Nanobody substitutions against fission yeast ATP synthase subunit delta

The target was the mitochondrial ATP synthase delta subunit from Schizosaccharomyces pombe, and the binder was a 117-residue nanobody.

Target sequence: AQAVQKNEKLVLSMALPYQTIYEKVPVTQVDIPAEDGEMGILKDHVPMIQCLKPGVISVTDESSNKSKYFISGGFAVQQPSNELSITVPEAYKLEDFSSSVANQLLEKHKAEMNSSDEGVAAEAAVRVSVLESLVRALK

Starting nanobody sequence: QLQLVESGGGLVQAGGSLRLSCTASGSVSLMGWFRQGPGKEREFVASIYWSNGKTYYVDSVKGRFTISRDNAKNTLYLQMNSLKSEDTAVYYCAAASASPSGYSAHWGKGTRVTVSS

Predicted starting complex, target first:
């Protein structure tokens, strides 16, 4: 039988329904808003599964640059191979947003809250809540 | 409140196949299968985005397991082929659904799969 393959570094995959943000990218650390509280994941972290609350994921790359993402919830899975997989329904990168862009998205999704489709309306409400937090953070 | 009801577990010989189902009582955005084997931590198996059907699998099941959904029945499936003894576990359905405070996670009670040699 093949031995368990283990990357020498923490390897991040992070995806949305329509966009891959990271695809097996070596990173130094990922901070996640786990159900039990914020936790930092480095290489050789024990295998685990976490349900993610709305909050901030922080990704520290090998050059020590941090990228921060507001997320609406999701799952994070650390495998024995040092691969961390994060799947989230929505994410907003703080560095790419101005208050103007965030407010435009906020107004768009507020309109969707009036949808007769209860699923669409409920997801829009989550997006509005996350975007309101983002707008506050950008001031 | 979202309810998740799994079915389809059972005893199967190695090399055999089994299909798990999970019906959700309300809207979901992301669903998946997780499993916990004897004496092991719970682990990810596969997930699927409800809106577009994009899927993800743990490497150990790629090519053997297929996750799918039926939007009309609000039902998640896991087709498990070429089963191995290490696939023996309680399989849990999980979902992320919108709530007033954001997306929240929901878990089913699990369905037992036993793969005999």
């Amino acid at each position: 039988a093949q031995a368990v393959q283990k990357n020498e570094k923490l390897v991040l995959s992070m995806a949305l329904p329509y966009q891959t943000i990271y695809e097996k990218v070596p990173v130094t650390q990922v901070d996640i808003p786990a159900e039990d509280g914020e936790m930092g994941i480095l290489k050789d972290h024990v295998p685990m599964i976490q349900c993610l609350k709305p909050g901030v994921i922080s990704v520290t790359d090998e050059s020590s640059n941090k990228s921060k993402y507001f997320i609406s919830g999701g799952f994070a899975v650390q495998q024995p191979s040092n691969e961390l997989s994060i799947t989230v329904p929505e994410a907003y990168k703080l560095e790419d947003f101005s208050s103007s862009v965030a407010n435009q998205l906020l107004e768009k999704h507020k309109a969707e809250m009036n949808s007769s489709d209860e699923g669409v309306a409920a997801e829009a409400a989550v997006r509005v809540s996350v975007l309101e937090s983002l707008v506050r953070a950008l001031k | 409140q979202l309810q998740l009801v799994e079915s389809g577990g059972g005893l199967v010989q190695a090399g055999g196949s089994l299909r798990l189902s999970c019906t959700a009582s309300g809207s979901v955005s992301l669903m998946g299968w997780f499993r916990q084997g004897p004496g092991k931590e719970r682990e990810f198996v596969a997930s699927i985005y409800w809106s577009n059907g994009k899927t993800y699998y743990v490497d150990s099941v790629k090519g053997r397991f297929t996750i799918s959904r039926d939007n009309a029945k609000n039902t998640l499936y896991l087709q498990m082929n070429s089963l191995k003894s290490e696939d023996t576990a309680v399989y849990y359905c999980a979902a992320a659904s919108a709530s007033p405070s954001g997306y929240s996670a929901h878990w089913g009670k699990g369905t037992r799969v036993t793969v005999s040699s």

The target site consisted mainly of strands and loops, including A15 to Y18, E35, I49, C51, S72 to F75 and T87 to P89. Numbering runs sequentially along each chain and follows no antibody scheme. All structures and outcomes were computed by a prediction model, and none was measured.

The first variant made S99I in the starting nanobody, which had no reliable placement on the target. With this substitution, predicted affinity probably fell, and the starting design remained the current lead. The variant could not be placed either, so no contacts explained the result.

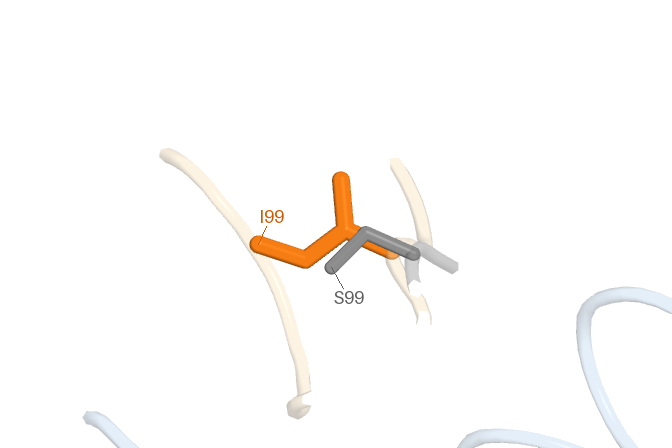
Binder substitution S99I, with the old side chain gray and the new one orange; target residues, blue in close-ups, are too distant to appear here. Throughout, dashed lines are the polar contacts of just the one model drawn; the text goes by what most predictions agree on, which may be fewer bonds.

Y49F, Y103G and S104T came next, again at positions without defined contacts. The modelled interaction gained strength, and this variant became the current lead. The nanobody now settled on the target, with its F49 against target L16, P17, T87 and V88, while its G103 and T104 only grazed target K53 and E35, respectively. A phenyl ring plausibly suited that largely nonpolar patch, although removing the bulky Y103 may also have helped.

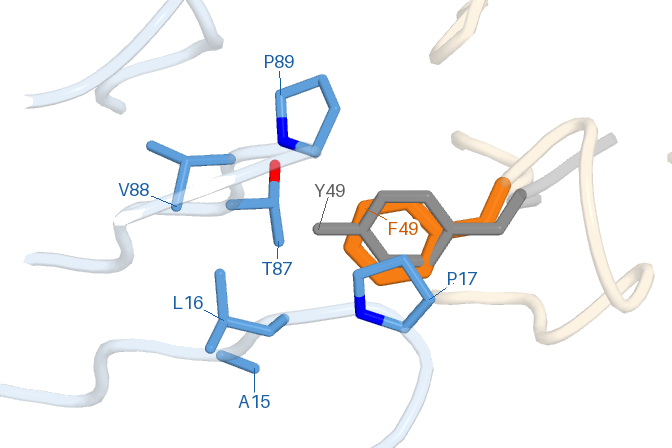
Binder Y49F beside target L16, P17, T87 and V88.

S51R, A98Y and P100M replaced three peripheral residues. S51 had brushed target P17 and Y18, A98 target S72, V126 and V130, and P100 target A125 and S129. Predicted binding came out weaker than for the current lead. No dependable pose remained, perhaps because the edge of the interface could not accommodate all three larger side chains.

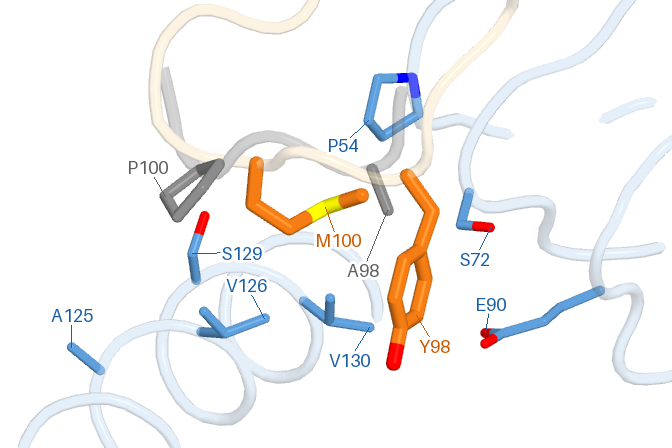
Binder P100M and A98Y with target S72, A125, V126, S129 and V130.

F49Y and A96M altered the ring on the target's L16 and P17 patch and an alanine resting on target G74 and F75. With both introduced, computed affinity fell. Y49 hydrogen-bonded to the backbone of target A15 and V88 but no longer packed against T87. M96 extended to target G73, while binder L30 and S47 lost their packing on target G74 and F75, respectively. The new bonds may not have repaid the disturbed packing.

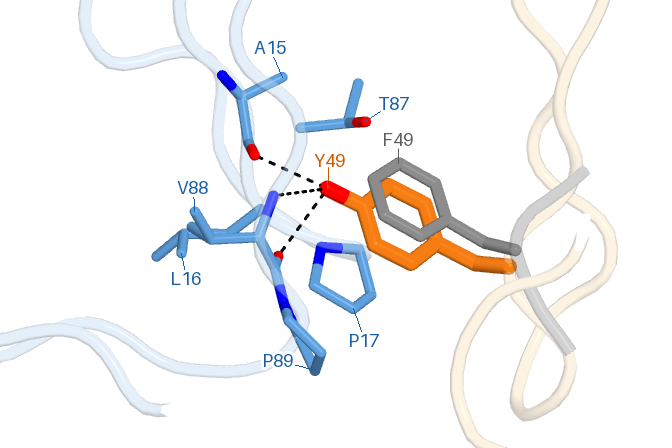
Binder F49Y near target A15, T87 and V88.

A94L and A105V enlarged alanines that lay against target F75 and C51, respectively. The predicted interaction was far weaker than that of the current lead. The nanobody could no longer be placed with confidence, suggesting that at least one of these contacts left no room for a branched side chain.

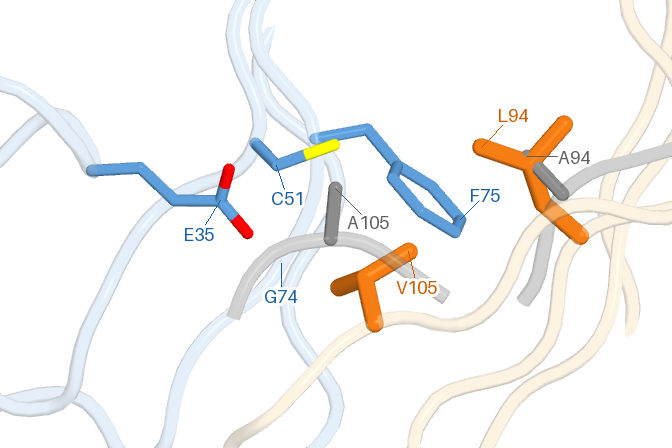
Binder A105V and A94L with target E35, C51, G74 and F75.

F49Y was then paired with A96L, changing the residues over target T87 and F75. Binding was predicted to be weaker than for the current lead. Y49 again exchanged T87 packing for backbone hydrogen bonds. L96 reached target G73 and P89, but binder L30 lost target G74 and T87, and binder A94 lost F75. Local gains seemed to come at the expense of neighbouring contacts.

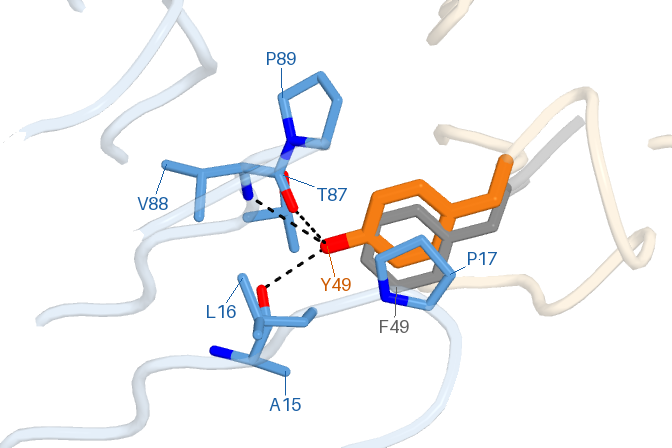
Binder F49Y with target A15, L16, P17 and V88.

M31W and A105V replaced a methionine in marginal contact with target F75 and the alanine on target C51. With this pair, expected affinity dropped. No reliable pose emerged. A second such result with A105V cast suspicion on the valine, although it was never tested alone.

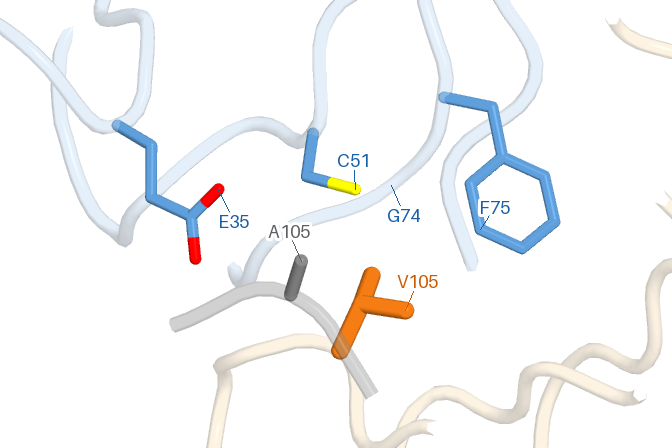
Binder A105V near target E35 and C51.

S97G and A98S changed two residues that skimmed target S72, with A98 also approaching V126 and V130. The modelled interaction strengthened, and both substitutions were carried into the current lead. G97 lightly touched target S72 and G73, S98 had no consistent partner, and binder A105 gained packing on target E35. With so little direct contact, the benefit may have come from a change in loop shape or flexibility.

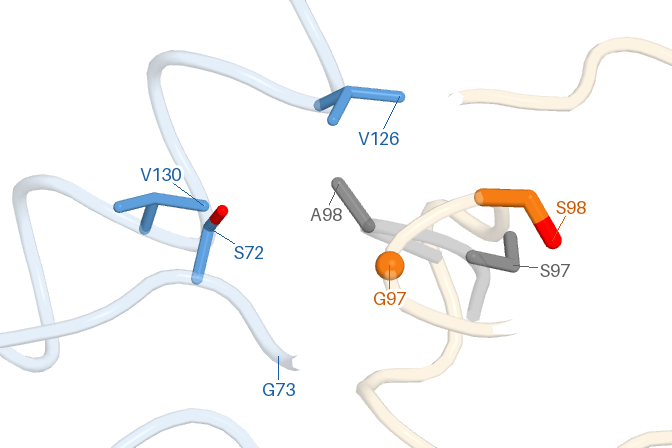
Binder S97G and A98S with target S72, G73, V126 and V130.

G32V, A96F and T104Y added bulk at three positions. G32 had grazed target F75, A96 had rested on target G74 and F75, and T104 had brushed target E35. Predicted binding came out far weaker than for the current lead. The complex had no trustworthy arrangement, and although crowding was plausible, it could not be assigned to one substitution.

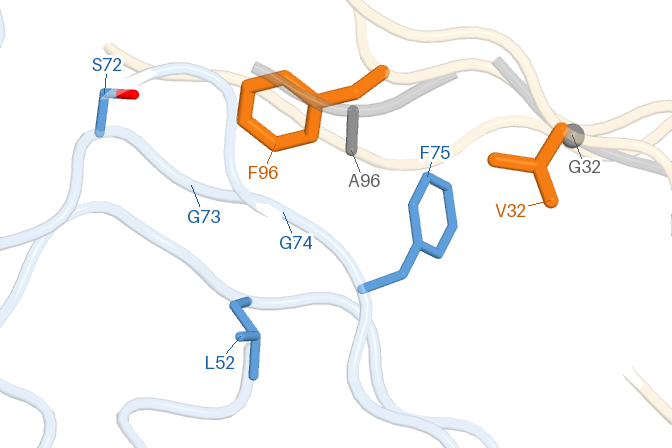
Binder A96F and G32V with target L52, G73, G74 and F75.

The next variant combined F49Y and G103Y. F49 by now also packed against target P89, and G103 lightly touched target E35 and L52 to P54. With both tyrosines, computed affinity fell. Y103 made extensive contacts, including hydrogen bonds to the backbone of target L52, S72 and G74. However, Y49 again gave up target T87, and binder N52 lost its packing on target P17, which may have outweighed those additions.

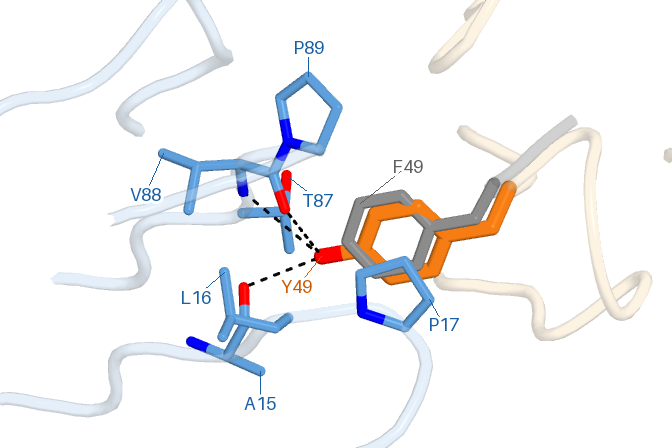
Binder F49Y beside target P17, T87, V88 and P89.

F49Y and G103Y were also tried with P100S, which removed a proline lying against target V126. The predicted interaction lost strength against the current lead. S100 found no steady partner, and Y103 now hydrogen-bonded to target E90. Y49 still lacked T87 packing and binder N52 again lost target P17, so the same costs may have applied.

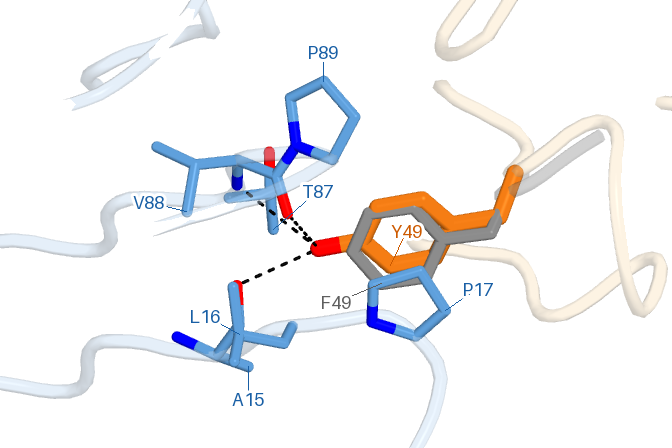
Binder F49Y with target A15, P17, T87 and P89.

A96Y alone replaced the alanine on target G74 and F75. Modelled binding came out stronger, making this variant the current lead. Y96 packed across target G73 to F75 and hydrogen-bonded to the backbone of L52 and G74. The position could therefore hold a large side chain, perhaps helped by a hydroxyl that found partners, and size alone at 96 did not explain the earlier results.

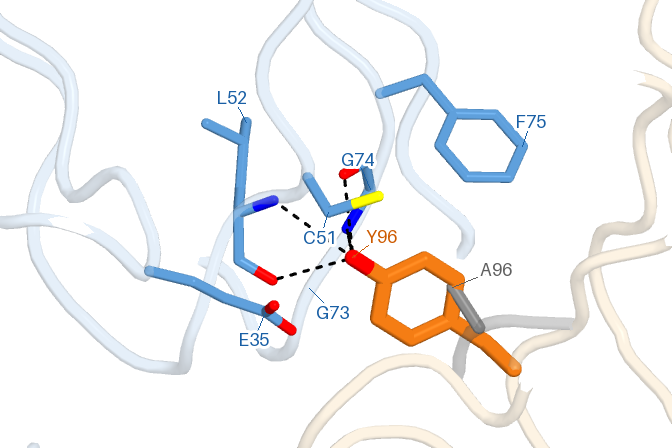
Binder A96Y near target L52, G73, G74 and F75, with the old binder laid onto the new pose.

S29A, at a serine touching target P89, was combined with Y96A, which removed that tyrosine and its hydrogen bonds. Predicted affinity rose slightly, and this variant became the current lead. A29 kept the P89 contact, and binder L30 and A94 regained packing on target T87 and F75 that had been lost with Y96. Alanine may have suited the nonpolar proline better than serine did, but the two substitutions' effects were not separated.

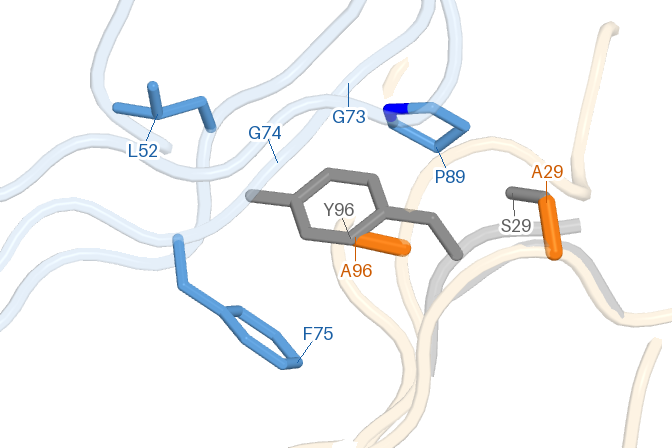
Binder Y96A and S29A near target G74, F75 and P89, with the old binder superimposed on the new pose.

F49Y and P100S changed the ring on target L16, P17, T87 and V88 and a proline that now only grazed target S129. The computed interaction weakened relative to the current lead. S100 made no lasting contact, and Y49 repeated its backbone hydrogen bonds without T87 packing. Accommodating the hydroxyl may have shifted the ring from its better seat.

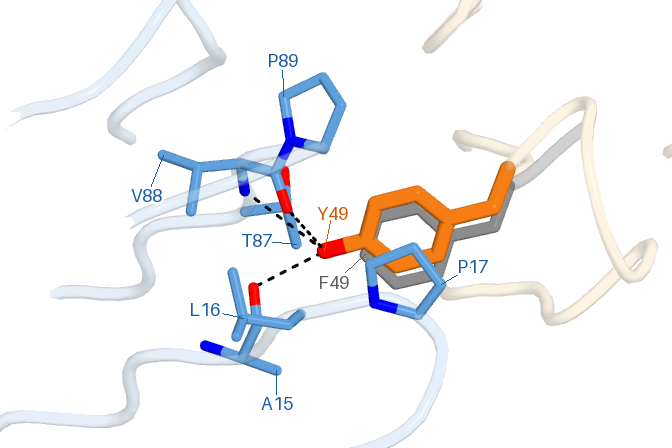
Binder F49Y among target A15, L16, P17, T87 and V88.

G97S and G103Y replaced two glycines, the first lightly touching target S72, G73 and P89 and the second target K53 and P54. Binding was predicted to be far weaker than for the current lead. No credible pose remained. Each residue had appeared in a placed complex before, so the loop may have tolerated losing both glycines poorly.

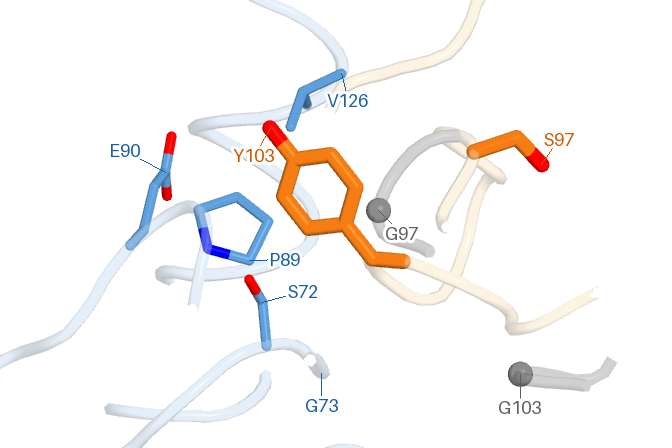
Binder G103Y and G97S near target S72, G73, P89 and E90, with the old binder laid onto the new pose.

The best design carried S29A, Y49F, S97G, A98S, Y103G and S104T. It was predicted to bind far better than the starting nanobody, with moderate confidence in its interface.

Final sequence: QLQLVESGGGLVQAGGSLRLSCTASGSVALMGWFRQGPGKEREFVASIFWSNGKTYYVDSVKGRFTISRDNAKNTLYLQMNSLKSEDTAVYYCAAAGSSPSGGTAHWGKGTRVTVSS

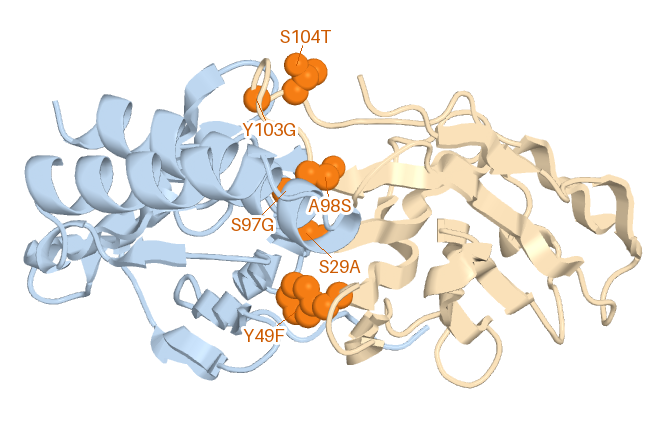
The whole final complex, with the target pale blue, the binder pale orange and the side chains that differ from the start as orange spheres.

Overall, the predictions favored a largely nonpolar binder surface. Binder L30, F34, S47, A94 and A96 surrounded target F75, binder F49 covered target L16, P17, T87 and V88, and binder A29 met target P89. Binder N52 hydrogen-bonded to the target P17 backbone, and binder W107 to target E35.

On the binder, they favored phenylalanine at 49, alanine at 29, 94 and 105, glycine at 97 and 103, and either alanine or tyrosine at 96. They disfavored tyrosine at 49 or 103 despite the added hydrogen bonds, as well as larger branched residues at 94 and 105 and several bulky additions at once. Apart from A96Y, these preferences rested on combined substitutions, so the contribution of each position remained uncertain.